Researcher: The target is the PB1 domain of human neutrophil cytosol factor 2: PYTLKVHYKYTVVMKTQPGLPYSQVRDMVSKKLELRLEHTKLSYRPRDSNELVPLSEDSMKDAWGQVKNYCLTLWCENT

The starting antibody Fv, numbered sequentially along each chain, is: VH: QVQLVQSGAEVKKPGASVKVSCKAFGYTFTISFIHWVRQAPGQGLEWVGWINPEIGKTNYAQKFQGRVTMTRDTSISTAYMELSRLRSDDTAVYYCARDKDMIPGLDIWGQGTMVTVSS VL: DIQMTQSPSSVSASVGDRVTIACRASESILEDVNWYQQRPGKAPQLLIYALDILHSGVPSRFSGSGSGTDFTLTINSLQPEDFATYYCQQSLEGIYTFGGGTKLEIK

The predicted pose of the binder on its target:
């Protein structure tokens, strides 16, 4: 079983599976945090980087490659 | 400058209530939750709860359920914490603090408000 | 609620020392641990969030690490201004819990 961990104002966790498309991940996070979908901005951190990279349809595959210990970590901003 | 400024010290008798205010400066009040954290003399930090100022939703530590009420007035960028049925072990410094998107910690803290409960 | 247990409750050290402070969660917090510094008479200040990310302005001699339920704050080359009380904290599912604190005293 895989976990999606999201750092917002506090940290939430939810069950997930690798390879879900960006739109579905954003839907899951926006519902969990009770945010409007269009205002849910997500980012991830590539391995060995201090920099957050925006999550998108284009970056989602790389983001799934960052799974560690069955957990994908994201950061969320309500824009 | 981003800052949180709290109301002054209070002395109360057991059984009374206290209401502490926390006014925000230098940022848009509604984008961050306001937390309340207390610290009894010589003791550690204890989380009381948070309020989402945009919608008024609250989340309280189980220990304080039924005795604490957190509110806000967005027109003056001020959050409030009211604690009822005070007892001597409620004597503490009460801090307000804010969170921020993408930082699951409390990045800005008020100066603290001493609440003393004594007969 | 998740319990956070800090050890030791106090530690004495000299300027230049390397100090570690431990924090244990009663259940897995998925590396959601934050660290605060509180100087006497002052409000706490955020040092580290999300296990190992330094808050703005925090010197690089501070670092965080850990996994599972066991976490540490490390201060390399202790400075005079580092004598304070340190708290760990978790925020899983929007419920915040602090550790009991570790007082770092000058030897």
């Amino acid at each position: 079983p895989y976990t999606l961990k999201v750092h917002y104002k506090y940290t939430v966790v939810m069950k997930t599976q690798p390879g879900l498309p960006y739109s579905q991940v954003r839907d899951m996070v926006s519902k969990k945090l009770e945010l409007r979908l269009e205002h849910t901005k997500l980012s991830y951190r590539p391995r060995d980087s201090n920099e957050l990279v925006p999550l998108s349809e284009d970056s989602m595959k790389d983001a799934w490659g960052q799974v560690k210990n069955y957990c994908l970590t994201l950061w969320c901003e309500n824009t | 400058q981003v800052q949180l400024v709290q109301s002054g010290a209070e002395v109360k008798k057991p059984g009374a209530s206290v209401k502490v205010s926390c006014k925000a400066f230098g940022y848009t009040f509604t984008i961050s939750f306001i937390h309340w954290v207390r610290q009894a003399p010589g003791q550690g930090l204890e989380w009381v709860g948070w309020i989402n100022p945009e919608i008024g939703k609250t989340n309280y530590a189980q220990k304080f359920q039924g005795r604490v009420t957190m509110t806000r007035d967005t027109s003056i960028s001020t959050a409030y914490m009211e604690l009822s049925r005070l007892r001597s072990d409620d004597t503490a410094v009460y801090y307000c603090a804010r969170d921020k998107d993408m930082i699951p910690g409390l990045d800005i803290w008020g100066q603290g408000t001493m609440v003393t409960v004594s007969s | 609620d998740i319990q956070m247990t800090q050890s030791p409750s106090s530690v004495s050290a000299s300027v230049g020392d390397r100090v570690t402070i431990a924090c244990r969660a009663s259940e897995s917090i998925l590396e959601d641990v934050n660290w605060y510094q509180q100087r006497p008479g002052k409000a706490p200040q955020l040092l580290i969030y999300a296990l190992d990310i330094l808050h703005s302005g925090v010197p690089s001699r501070f670092s965080g690490s850990g996994s599972g339920t066991d976490f540490t704050l490390t201060i390399n080359s202790l400075q005079p201004e580092d004598f304070a009380t340190y708290y760990c904290q978790q925020s899983l599912e929007g419920i915040y819990t602090f550790g009991g604190g570790t007082k770092l005293e000058i030897k």

Modeller: The structures and their effects on binding are all computed rather than measured, so they may be mistaken.

Researcher: What does light E93D, in CDR-L3, do?

Modeller: It ranks worse than the start. Aspartate keeps the backbone hydrogen bond with target T11 and the salt bridge to target K32, but loses glutamate's contact with target V12 and its bond to the V13 backbone. The shorter acid probably lacks the reach.

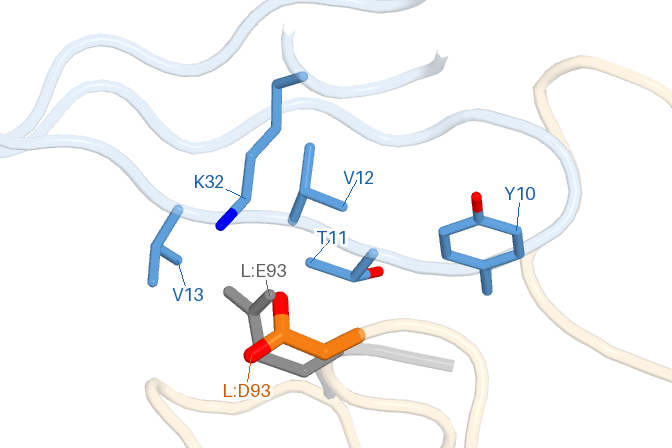
Light E93D is shown with the old side chain gray, the new one orange, and target Y10, T11, V12, V13 and K32 blue. Each close-up shows one of several predicted models, with close polar atoms joined by dashes; the discussion ignores those that don't recur across predictions.

Researcher: And heavy D99T/light E93G together?

Modeller: Predicted binding improves, making this candidate the incumbent. In CDR-H3, threonine still rests against target K9 and adds a hydrogen bond to its backbone. Light G93 retains only the backbone bond with target T11, so the pair can do without the salt bridge to target K32. Neither swap appears alone, so neither gets sole credit.

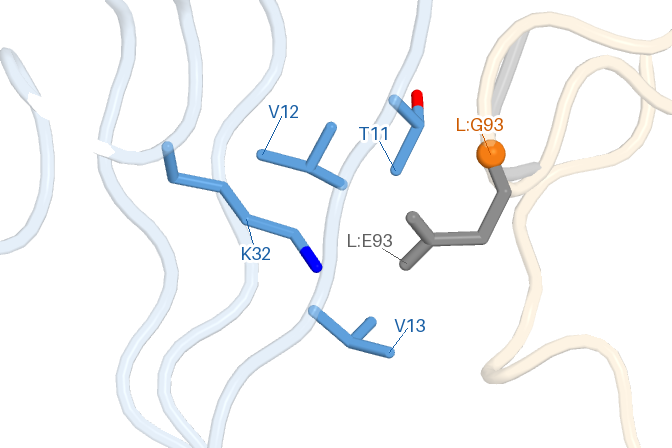
Light E93G is shown with target T11, V12, V13 and K32.

Researcher: What about adding heavy I31R, in CDR-H1?

Modeller: That is computed to be favorable and is carried forward. Isoleucine bonds to target K9 through its backbone, whereas arginine bonds to the backbone of target N78. The gain might come from that new bond or from removing a hydrophobic side chain with no evident packing partner.

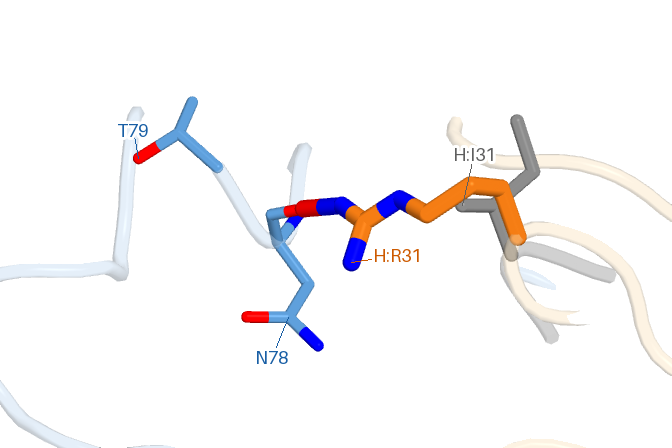
Heavy I31R appears beside target N78 and T79.

Researcher: How does light G93D fare on this background?

Modeller: Predicted binding is about unchanged, and glycine stays. Both residues make just the backbone bond with target T11. Since aspartate trails glutamate earlier and matches glycine here, heavy D99T may be behind the double swap's gain, though the backgrounds differ.

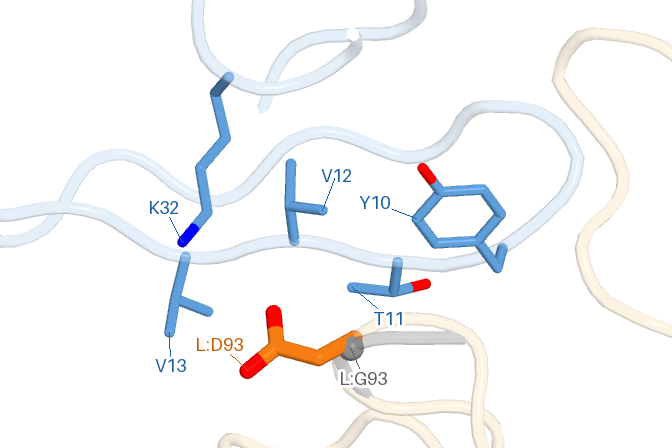
Light G93D is drawn with target Y10 through V13 and K32.

Researcher: What happens with light I53N, in CDR-L2?

Modeller: It ranks about level with the incumbent and is not kept. Isoleucine only grazes target R45 and W75, while asparagine hydrogen-bonds to R45. Elsewhere, light D32 gains a salt bridge to target K5, but hydrogen bonds to target K5, K9 and T11 disappear, so gains and losses may cancel.

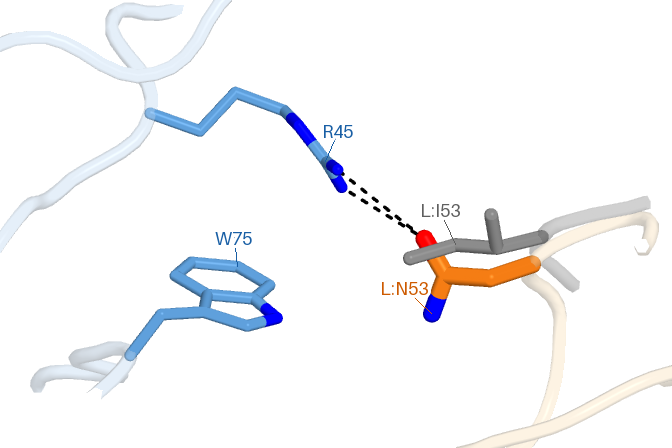
Light I53N is shown near target R45 and W75.

Researcher: And heavy R31S/F33L, both in CDR-H1?

Modeller: Computed binding goes down. Serine trades the bond to target N78 for a backbone bond to target K9, and leucine lies against target K9 and Y10 as phenylalanine does. Losing the ring could loosen that fit, but the contacts give no clear explanation, and the two swaps' effects cannot be separated.

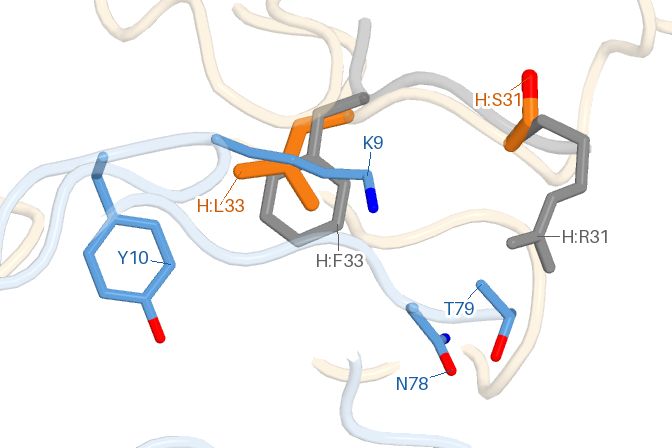
Heavy R31S/F33L is drawn with target K9, Y10, N78 and T79.

Researcher: What does heavy D101W do in CDR-H3?

Modeller: It is predicted to weaken binding greatly. Aspartate forms a salt bridge with target K9, bonds to the target N78 backbone, and sits against target Y8 and E77. Tryptophan cannot be placed reliably, so its contacts are unknown. A bulky neutral ring presumably cannot stand in for a compact acid in this polar network.

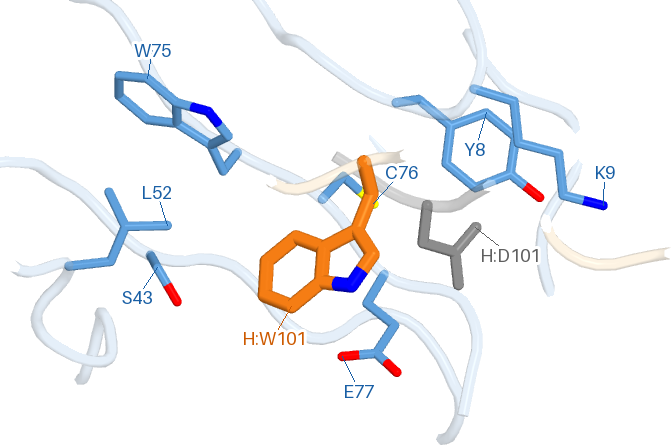
Heavy D101W appears among target residues including Y8, K9, W75 and E77.

Researcher: And next door, heavy M102F?

Modeller: This candidate ranks far worse. Methionine lies against target W75 and E77 and pairs its backbone with target Y8. Phenylalanine keeps all that and also touches target L52 and C76, but heavy D101 now sits close to the like-charged target E77, and light L30 loses its hold on target K5 and V13. The rigid ring may shift an interface that flexible methionine adapts to.

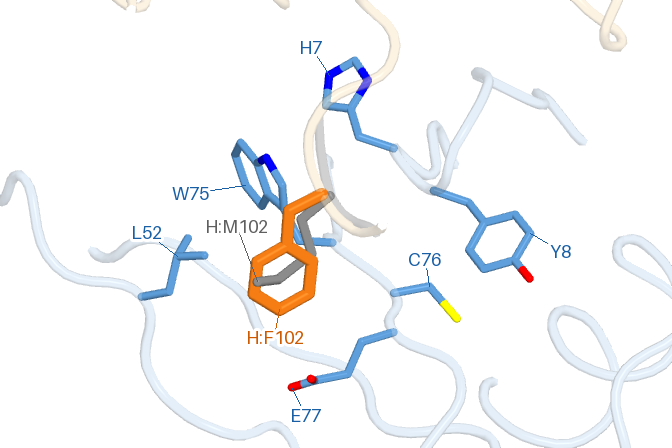
Heavy M102F is shown with target H7, Y8, L52, W75, C76 and E77.

Researcher: How about light S91I, in CDR-L3?

Modeller: Predicted binding is sharply reduced. Serine nestles against target Y10, whereas isoleucine merely brushes target T11. Light Y96 also loses contact with target Y10, and heavy I103 loses its backbone bond with target Y8. That suggests the branched hydrophobic side chain disturbs both CDR3 loops.

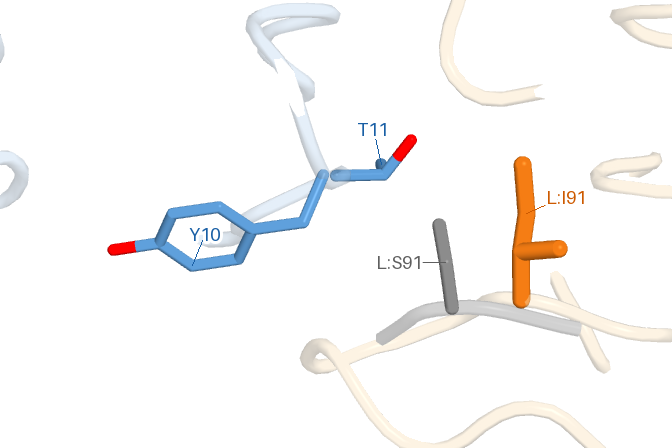
Light S91I is drawn beside target Y10 and T11.

Researcher: What comes of heavy R31G?

Modeller: Computed binding holds roughly steady, so arginine remains. Glycine gives up the bond to target N78 and makes a backbone bond to target K9, as the original isoleucine does. Arginine's advantage over isoleucine may therefore owe more to removing that side chain than to reaching N78.

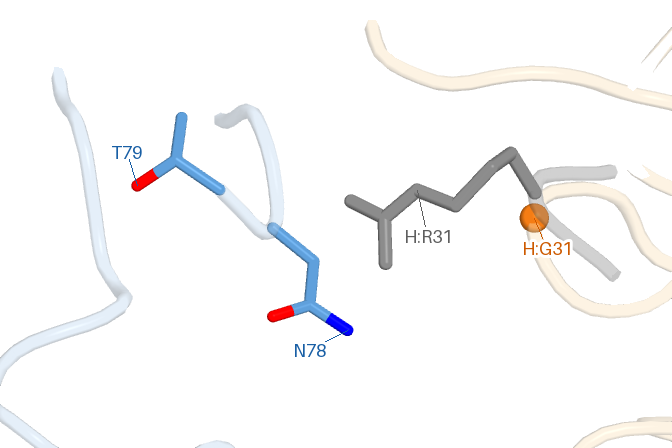
Heavy R31G is shown with target N78 and T79.

Researcher: And heavy F33H?

Modeller: It ranks about the same, leaving phenylalanine in place. Histidine keeps the contact with target K9 but not Y10, while heavy E54 takes over from heavy R31 in bonding to target N78. A smaller, more polar ring against the lysine seems to be enough.

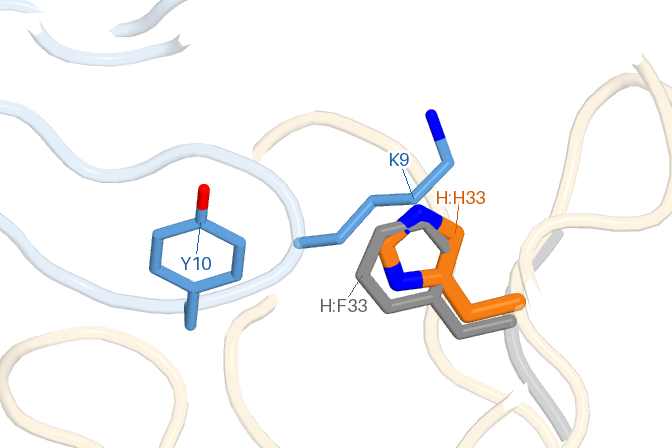
Heavy F33H appears next to target K9 and Y10.

Researcher: What does light Y96F do, in CDR-L3?

Modeller: It is predicted to strengthen binding and joins the incumbent. Tyrosine sits against target Y10 and hydrogen-bonds to the target K9 backbone, and phenylalanine keeps only the ring contact. A hydroxyl must shed water to enter an interface, and this one's bond may not repay that cost.

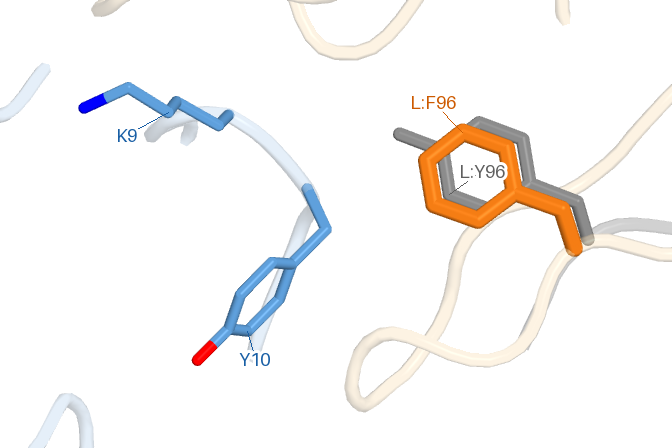
Light Y96F is shown with target K9 and Y10.

Researcher: And light L92N, in the same loop?

Modeller: The swap is computed to be about neutral, and leucine stays. Leucine covers target V12 and V13, while asparagine finds no lasting partner, and light G93 loses its backbone bond with target T11. Light E31 does gain contact with target T11, but the contacts do not really explain why those losses cost so little.

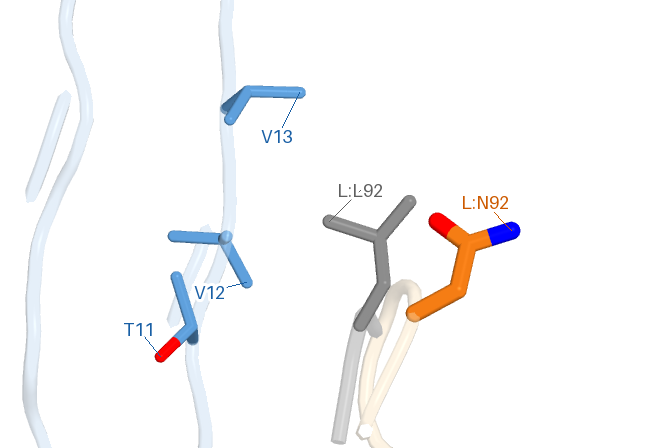
Light L92N is drawn alongside target T11, V12 and V13.

Researcher: How does light S91Q compare?

Modeller: Predicted binding is essentially unchanged, so serine is retained. Glutamine loses serine's contact with target Y10, but keeps the hydrogen bond to the target T11 backbone and also bonds to that threonine's side chain. Size alone is thus unlikely to explain the isoleucine result. Branching or the lack of a polar group fits better.

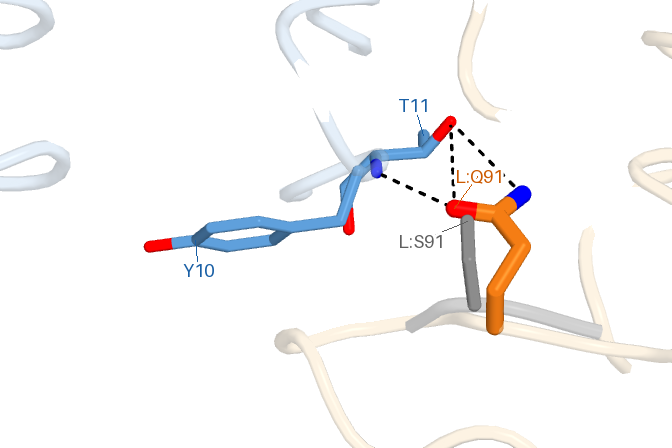
Light S91Q appears with target Y10 and T11.

Researcher: What about light F96Q?

Modeller: Computed binding goes down steeply. Phenylalanine presses against target Y10, which glutamine hardly reaches, and light S91 loses its contacts with target Y10 and T11. With both tyrosine and phenylalanine engaging Y10, the aromatic ring looks like the important feature at this position.

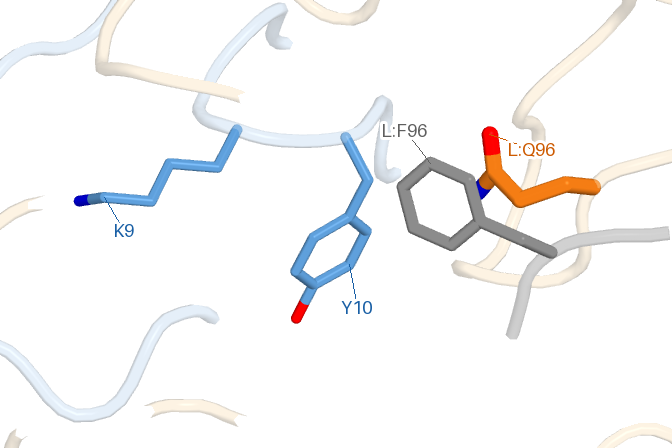
Light F96Q is shown beside target K9 and Y10.

Researcher: And heavy R31Y/light G94F?

Modeller: The pair is computed to be strongly unfavorable. Tyrosine exchanges arginine's bond to target N78 for a backbone bond to target K9. In CDR-L3, glycine only skims target Y10 and T11, whereas phenylalanine settles against Y10, and light S91 loses its own contact with that ring. Crowding or an altered loop shape is plausible, but neither swap is isolated.

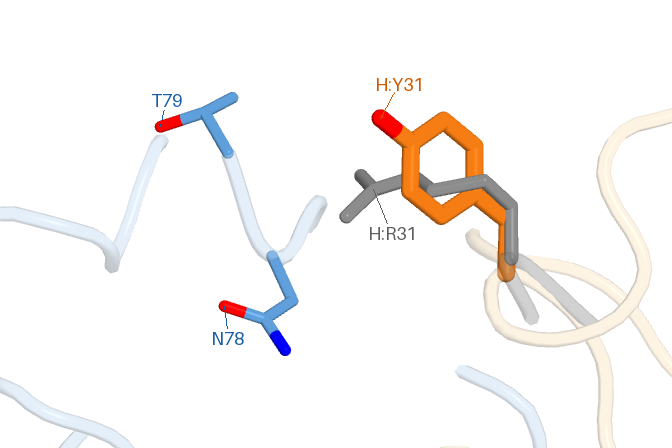
Heavy R31Y is drawn with target N78 and T79.

Researcher: Which candidate is best overall?

Modeller: The incumbent, carrying heavy I31R/D99T and light E93G/Y96F, ranks far better than the start, and its interface is predicted with confidence. Its sequence is: VH: QVQLVQSGAEVKKPGASVKVSCKAFGYTFTRSFIHWVRQAPGQGLEWVGWINPEIGKTNYAQKFQGRVTMTRDTSISTAYMELSRLRSDDTAVYYCARTKDMIPGLDIWGQGTMVTVSS VL: DIQMTQSPSSVSASVGDRVTIACRASESILEDVNWYQQRPGKAPQLLIYALDILHSGVPSRFSGSGSGTDFTLTINSLQPEDFATYYCQQSLGGIFTFGGGTKLEIK

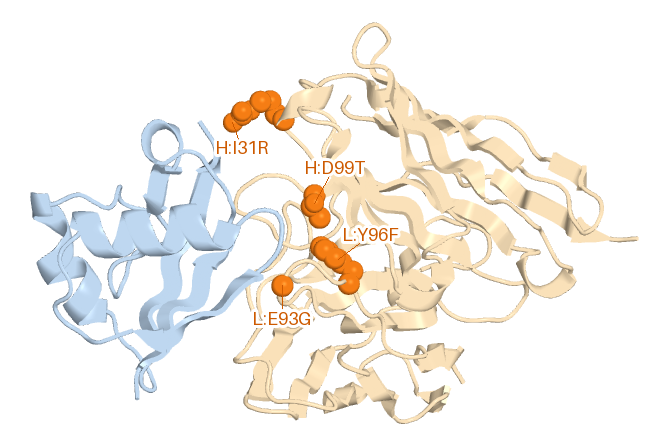
The whole final complex shows the target in pale blue and the binder in pale orange, with side chains that differ from the start as orange spheres.

Researcher: So what does this target want from a binder?

Modeller: The predictions favor a close fit around target Y8 through T11, with heavy M102 and I103 pairing their backbones with target Y8, and light G93 with target T11. Around target K9, they favor a compact acid at heavy 101, probably threonine at heavy 99, and either phenylalanine or histidine at heavy 33. Target Y10 is best met by an aromatic ring at light 96, preferably without the hydroxyl, alongside a polar residue such as serine or glutamine at light 91. Against target W75, flexible methionine is preferred at heavy 102.

There is more latitude at light 53 and 92, which both accept asparagine, and at heavy 31, where glycine does about as well as arginine. The predictions argue against bulky rings at heavy 101 and 102, isoleucine at light 91 or heavy 31, losing the ring at light 96, and placing aromatics at heavy 31 and light 94 together. Added contacts alone do not ensure better predicted binding, particularly when the neighboring residues lose theirs.